# A helical minibinder against an HPr domain from Anaerolineaceae

The starting design was a 90-residue minibinder that laid its second and third helices against an HPr domain-containing protein from Anaerolineaceae.

Target sequence: MFEQIIEVEHEHGLHARPADLFVRCSNQFSASIYLYNLTRNSDKKANAKGILGVLSLGVRKGDLIKIVAEGEDGAQAIEALTDLIRSNFQE

Starting binder sequence: SIDWERFEEIAEEFEELIEAYEDEDYELIVRAMRKINEGGEEDRIAELKALADAIENVFPDRPGRKEIERLVKRLRKLIEEAEEELEEEQ

Computed backbone of the complex, before any changes:
């Protein structure tokens, strides 16, 4: 199990193009990937591979999220997703 | 179970309402709504709940907000009725 907490700085939070990119990136890996919005409701868990789940978390600019990955490529998934967020979704 | 005819009516109204806004979030939601009918039944209530939450979270103060709120209420009512039917079958 691999996990990372990170702040989303994008103007649109995790919505629109950022959300689409996040979901597409998540789907490149075989690991199970879950997402939490720690700022607003840390009990709600969403599947990072599904766009409705990601949008349902309501991640806004400045929110802290937690990404959890389980599987053989979980470390790589965490690294790719955090790199995407840190690059401000420039890929 | 789920009243798919009512769901399709809600989906059509939503698509017509958001067509004027050309918003990327709404386009992503419409794409996902179309796939709910194609998936397995067991996970569909959870997906419908995520849909209702997604619509509420991505709809800012814009013309049509009251109409969107009405659609979400109809969707949540549909979900509630489906959950009640599932509990009665146990």
């Amino acid at each position: 199990m691999f996990e990372q907490i990170i702040e989303v700085e994008h103007e649109h939070g995790l919505h629109a193009r950022p959300a689409d990119l996040f979901v597409r990136c998540s789907n490149q890996f075989s690991a199970s990937i879950y997402l939490y919005n720690l700022t607003r409701n840390s009990d709600k868990k969403a599947n990072a591979k599904g766009i409705l789940g990601v949008l349902s978390l309501g991640v806004r600019k400045g929110d802290l999220i937690k990404i959890v990955a389980e599987g053989e490529d979980g470390a790589q998934a965490i690294e790719a997703l955090t790199d995407l967020i840190r690059s401000n979704f420039q890929e | 179970s789920i009243d798919w005819e009512r769901f399709e009516e809600i989906a059509e109204e939503f698509e017509e309402l958001i067509e004027a806004y050309e918003d990327e979030d709404y386009e992503l939601i419409v794409r996902a709504m179309r796939k709910i009918n194609e998936g397995g039944e067991e996970d569909r209530i959870a997906e419908l709940k995520a849909l209702a939450d997604a619509i509420e979270n991505v709809f800012p103060d814009r013309p049509g907000r009251k109409e969107i709120e009405r659609l979400v209420k109809r969707l949540r009512k549909l979900i509630e009725e489906a959950e009640e039917e599932l509990e009665e079958e146990q």

On the binder's helix 2, Glu24, Asp25 and Leu28 surrounded target Ala16, while Ile29 and Ala32 met target Leu55 and Leu52, respectively. On helix 3, Ala50 and Leu51 rested on target Leu52, and Ala54 and Val58 on target Leu55. Binder Asp53 formed a salt bridge with target Lys44, and binder Asn57 hydrogen-bonded to the backbone of target Ser56.

All structures, and the effect of every edit, were computed predictions rather than measurements. Each trial edited the binder and was compared with the running best, initially the starting design.

## The surface around target Leu52 and Leu55

In trial 1, Ala32Lys + Leu51Met was predicted to bind worse. Both original residues had lain against target Leu52, and the variant could not be placed on the target with confidence. A long, charged lysine may have suited this nonpolar spot poorly, but its effect was not separated from the methionine's.

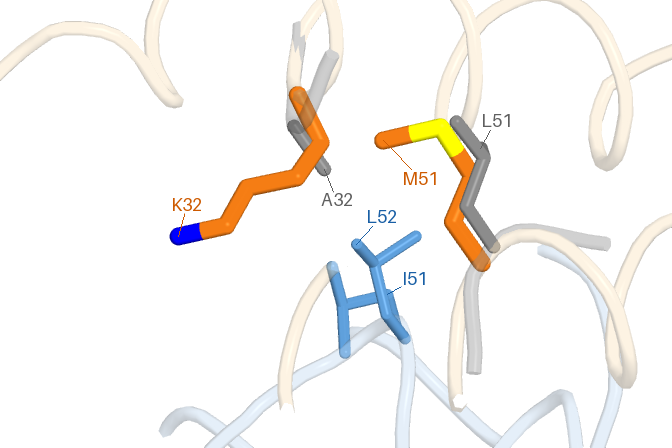
Ala32Lys + Leu51Met near target Ile51 and Leu52, with old side chains gray, new ones orange and target residues blue. These views use one predicted model apiece and draw its polar contacts as dashes; the description keeps to bonds found in a majority of the models.

Trial 2, Glu24Tyr + Ala54His, was predicted to bind far worse, so the starting design stood. Binder Glu24 had touched target Ala16 and Arg17, and binder Ala54 target Leu55. No reliable binding arrangement emerged, perhaps because a histidine ring could not fit where a methyl group had been.

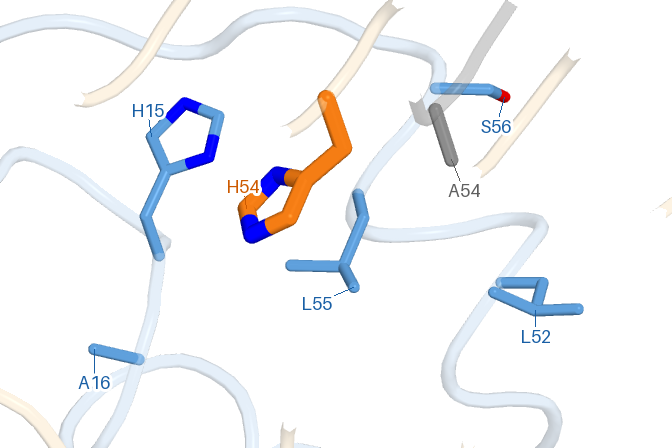
Ala54His with target His15, Leu52, Leu55 and Ser56.

## The polar edge at target Lys44

Ala50Asn, in trial 3, was predicted to bind far better and became the running best. The alanine had reached only target Leu52. Asparagine kept that contact, extended to target Gly53 and Ser56, and hydrogen-bonded to target Lys44, while binder Asn57 gained a hydrogen bond to the backbone of target Leu55. A compact amide apparently suited this boundary between nonpolar and polar surface.

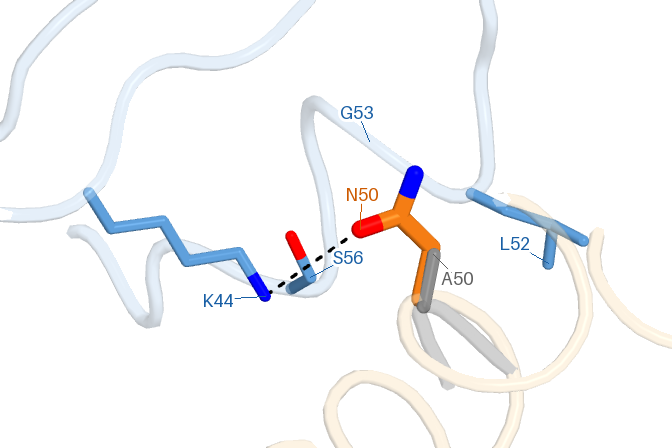
Ala50Asn with target Lys44, Leu52, Gly53 and Ser56.

Trial 4 introduced Asn50Tyr, which was predicted to bind worse. Tyrosine still covered target Leu52, Gly53 and Ser56, and added contact with Ala46 and a hydrogen bond to the Asn47 backbone. It gave up the bond to target Lys44, however, and the longer reach seemingly did not compensate.

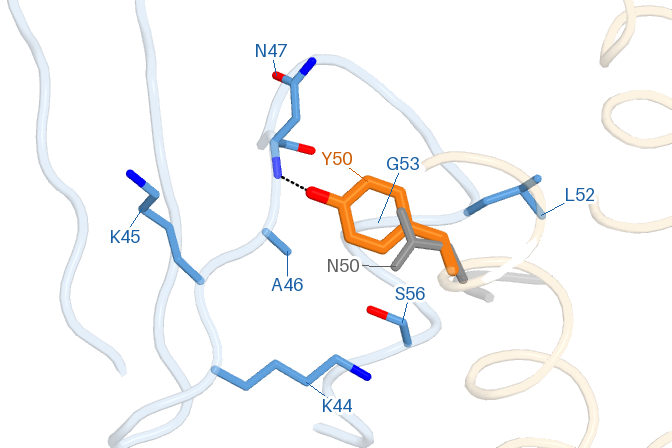
Asn50Tyr with target Lys44, Ala46, Asn47 and Leu52.

## Target Leu52, His15 and the periphery

With Glu19Arg + Ala32Gly, the design in trial 5 was predicted to bind better, and both edits joined Asn50 in the running best. Position 19, on helix 1, had no lasting target contact before or after. At position 32, alanine's packing on target Leu52 gave way to a light touch on Ile51 and Leu52. Removing the methyl may have let helix 2 settle, but the contacts did not explain the gain, and neither edit was tried alone.

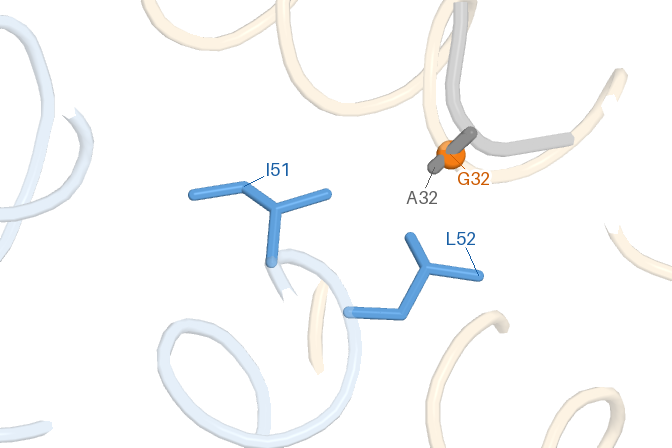
Ala32Gly beside target Ile51 and Leu52.

Trial 6, Glu47Phe + Val58Met, was predicted to bind far worse. On helix 3, phenylalanine packed against target Leu52, which glutamate had only grazed, while methionine lost valine's slight contact with target His15. Binder Glu24 also lost its hold on target Arg17, suggesting that the added bulk had shifted the binder.

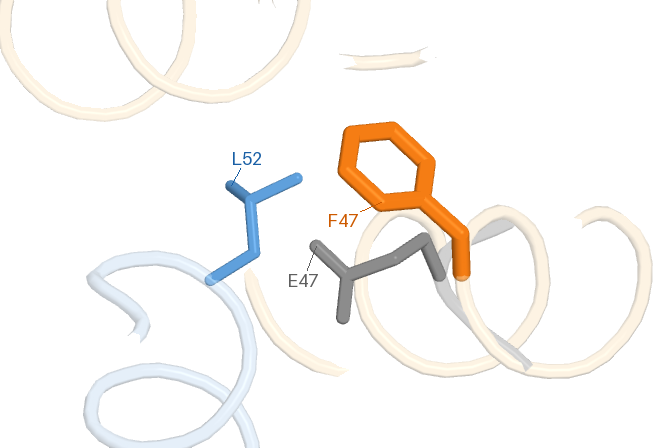
Glu47Phe beside target Leu52.

Glu9Lys + Val30Leu left predicted binding about the same in trial 7 and was not kept. These positions, on helices 1 and 2, made no persistent target contact in either form.

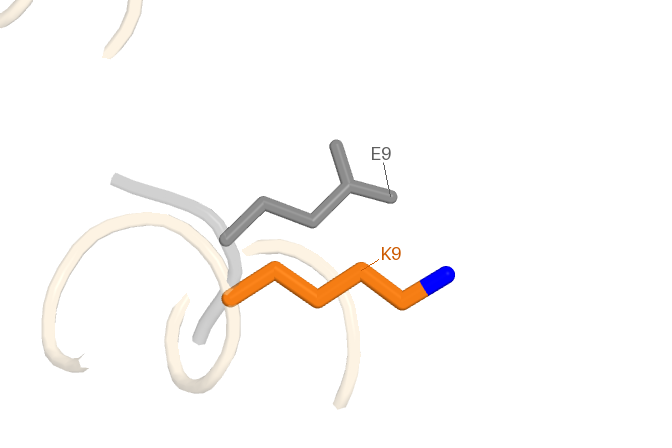
Glu9Lys, with no target residue near enough to be drawn.

In trial 8, Pro60Glu made little difference to predicted binding and was set aside. The binder's loop proline had no steady partner, whereas glutamate formed a salt bridge with target Arg60. Ion pairs at an interface's rim often earn little because water competes for both charges, as it may have here.

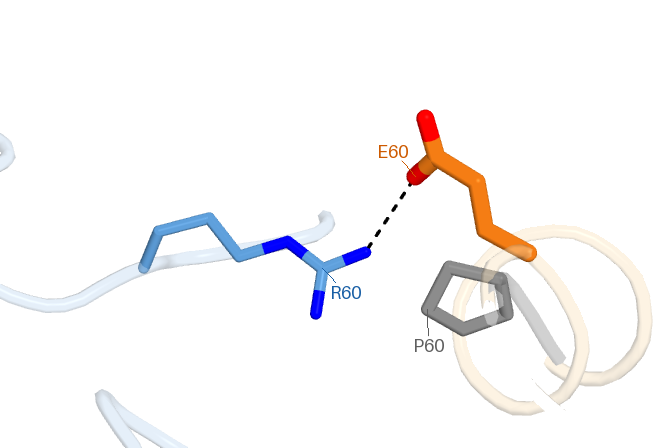
Pro60Glu beside target Arg60.

Trial 9 combined Ile29Ala + Val58Asn and was predicted to bind far worse. Position 29 brushed target Leu52 and Leu55 before and after. The new asparagine hydrogen-bonded to target His15, but two bonds present in the running best disappeared: binder Asn50 to target Ser56, and binder Asn57 to the target Leu55 backbone. This looked like a poor exchange, though either edit could have caused the losses.

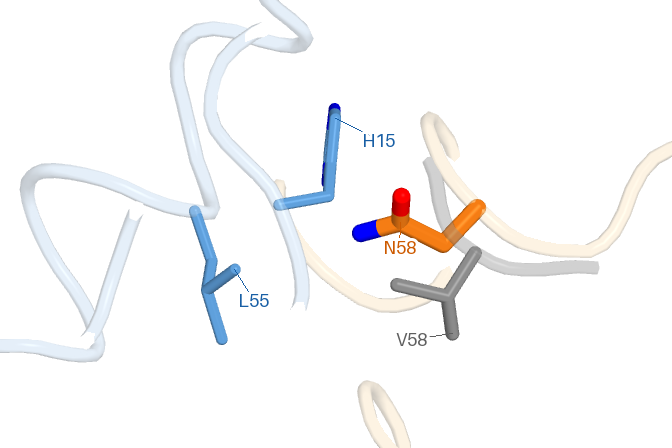
Val58Asn with target His15 and Leu55.

## Charged partners at target Lys44 and Arg17

Glu47Gln + Asp53Glu, in trial 10, was predicted to bind worse. Position 47 still skimmed target Leu52. Binder Glu53 retained the salt bridge to target Lys44 and the contact with Ser56, and also leaned on the lysine. The contacts showed no clear loss, though a longer side chain may have cost more to hold still.

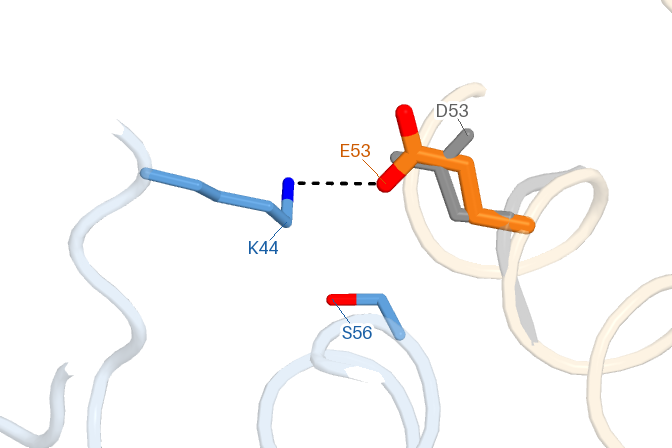
Asp53Glu with target Lys44 and Ser56.

Predicted binding was essentially unchanged by Glu24Pro in trial 11. Proline stayed against target Ala16 but lost glutamate's packing and backbone hydrogen bond with target Arg17. It also removed a negative charge near target Asp20, so loss and relief may have cancelled.

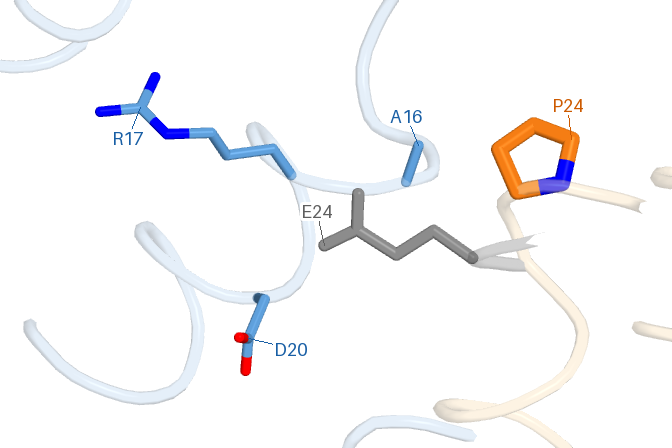
Glu24Pro with target Ala16, Arg17 and Asp20.

Trial 12, Glu24Pro + Glu41Pro, was also predicted to bind about as well as the running best. Binder Pro24 again met only target Ala16, and position 41 on helix 3 had no regular target contact as either residue. Neither proline was carried forward.

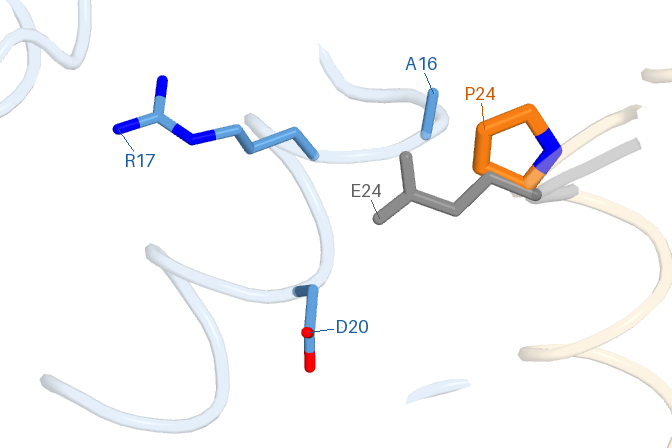
Glu24Pro in the paired edit, with target Ala16, Arg17 and Asp20.

## The target stretch from Leu52 to Ser56

In trial 13, Gly32Lys + Asn50Gly was predicted to bind far worse. The variant had no dependable placement on the target. Glycine removed the amide that had bonded to target Lys44 and Ser56, and lysine put bulk and charge at a position facing target Ile51 and Leu52. Either could have been responsible.

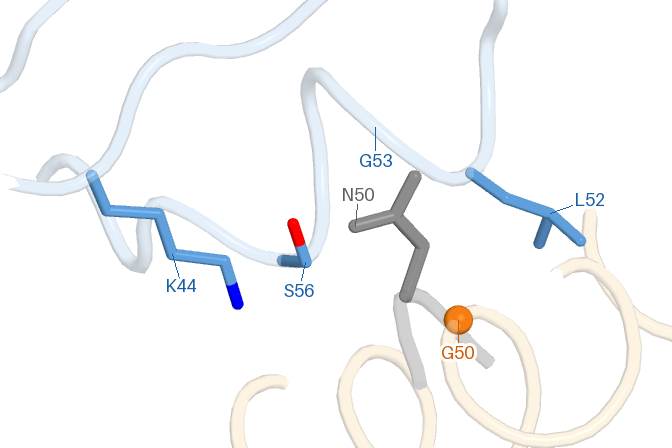
Asn50Gly with target Lys44, Leu52, Gly53 and Ser56.

Asn50Asp was predicted to bind worse in trial 14. Nearly identical in shape, aspartate kept the same packing and formed a salt bridge with target Lys44, but lacked the hydrogen bond to target Ser56. The neutral amide may have been preferable because it can donate hydrogen bonds, costs less to remove from water, and does not repel binder Asp53.

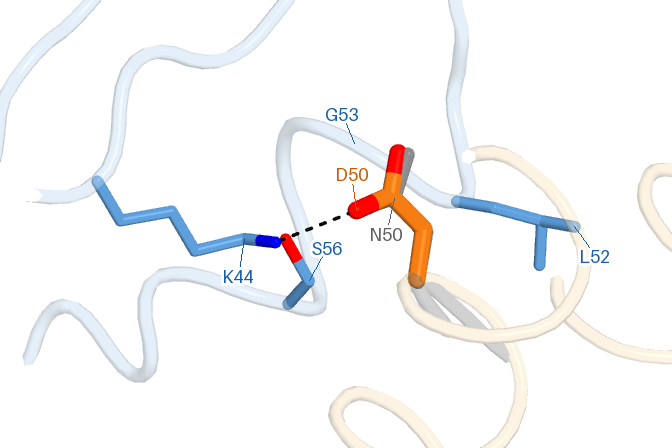
Asn50Asp with target Lys44, Leu52, Gly53 and Ser56.

Trial 15, Glu47Pro, gave worse predicted binding. Both residues only grazed target Leu52, so the contacts offered no explanation. Proline, lacking a backbone amide hydrogen, may have disturbed helix 3 a turn before binder Asn50.

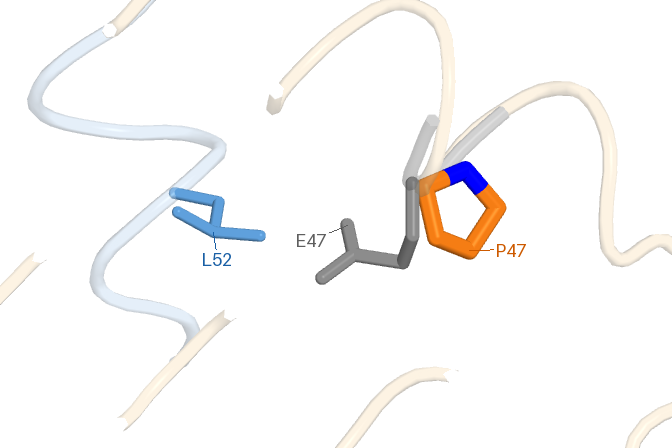
Glu47Pro beside target Leu52.

For Asn37Arg + Glu47Asn, in trial 16, predicted binding stayed about level, and the running best was retained. Position 37 on helix 2 still had no steady target contact, and position 47 remained at the fringe of target Leu52. Binder Ile36 lost its contact with that leucine at no evident net cost.

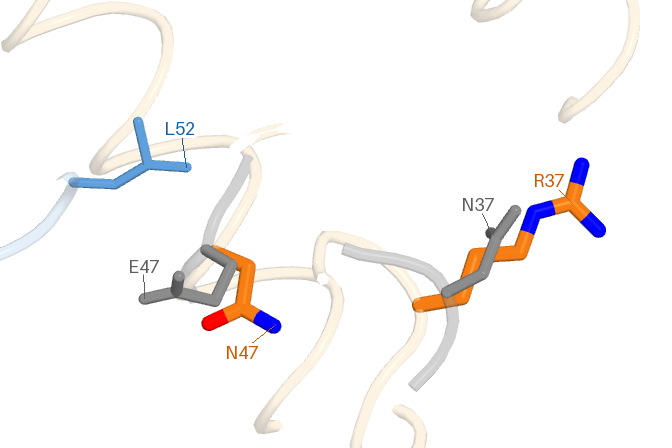
Asn37Arg + Glu47Asn with target Leu52.

## From target Ala16 across to Ser56

Leu28His, in trial 17, was predicted to bind worse. Histidine lay against the same target residues as leucine, namely Ala16, Asp20 and Ile51. Binder Arg31, however, lost its salt bridge to target Asp20, along with its unfavorable closeness to target Arg24. The polar ring probably matched this largely nonpolar site less well and unsettled the neighboring ion pair.

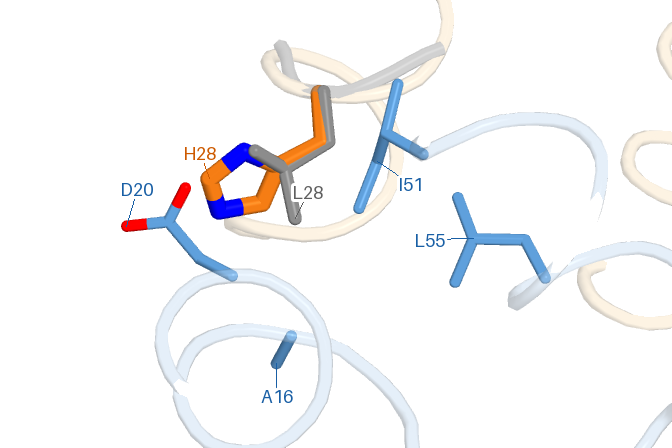
Leu28His with target Ala16, Asp20, Ile51 and Leu55.

Trial 18 paired Ile36Tyr + Asn50His and was predicted to bind far worse. Tyrosine lost isoleucine's contact with target Leu52. Histidine preserved asparagine's packing and its bond to target Ser56, but not the bond to target Lys44. Both losses may have contributed.

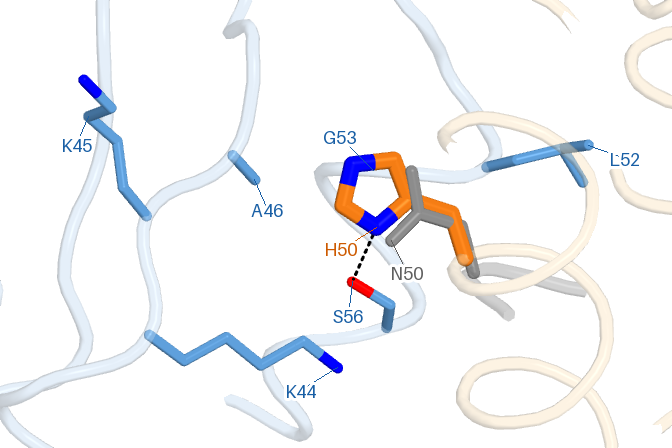
Asn50His with target Lys44, Leu52, Gly53 and Ser56.

In trial 19, Asn50His + Leu51Asn was predicted to bind far worse. No trustworthy complex was obtained, so the new contacts were unknown. The pair replaced the amide serving target Lys44 and Ser56 together with a nonpolar partner of target Leu52, plausibly weakening adjacent anchors at once.

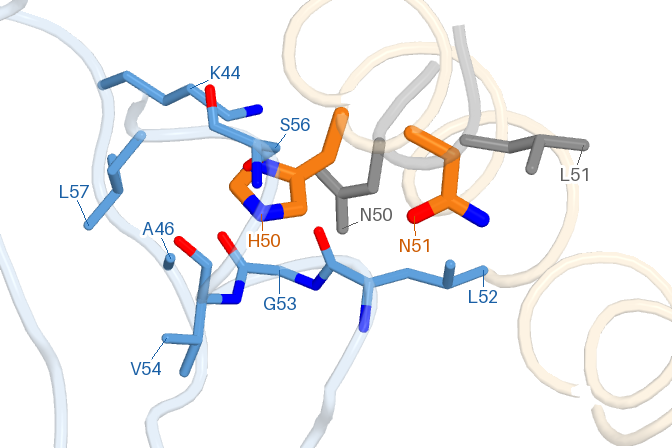
Asn50His + Leu51Asn laid onto the earlier design's pose, with target Lys44, Leu52, Gly53 and Ser56.

## The interface as a whole

The best design overall came from trial 5. It carried Glu19Arg + Ala32Gly + Ala50Asn, had a confidently modelled interface, and was predicted to bind far better than the start.

Final binder sequence: SIDWERFEEIAEEFEELIRAYEDEDYELIVRGMRKINEGGEEDRIAELKNLADAIENVFPDRPGRKEIERLVKRLRKLIEEAEEELEEEQ

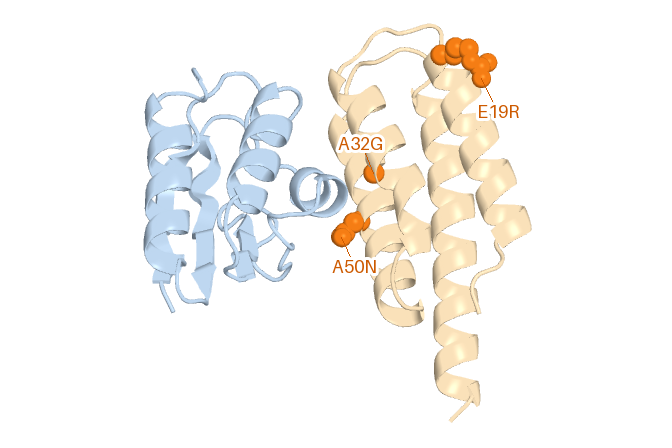
The final complex, with the target pale blue, the binder pale orange and side chains that differ from the start as orange spheres.

The predictions favored nonpolar cover for target Ile51, Leu52 and Leu55, bordered by short polar side chains. The clearest preference was for asparagine at binder position 50, bonded to target Lys44 and Ser56, which outperformed alanine, tyrosine and aspartate in single edits. Leucine was likewise favored over histidine at binder position 28.

Other binder residues carried the modelled interface without being tested alone. Leu51 and Ala54 covered the target's leucines, Asp25 and Asn57 bonded to its backbone, and Arg31 and Asp53 paired with target Asp20 and Lys44, respectively. Binder position 24 was more forgiving and accepted proline.

The predictions disfavored proline at binder position 47 and, on the weaker evidence of paired edits, lysine at 32, histidine at 54, and replacement of Leu51 or Val58. An extra salt bridge or broader packing did not by itself improve predicted binding. The favored side chains were compact ones that preserved the hydrogen bonds to target Lys44, Leu55 and Ser56.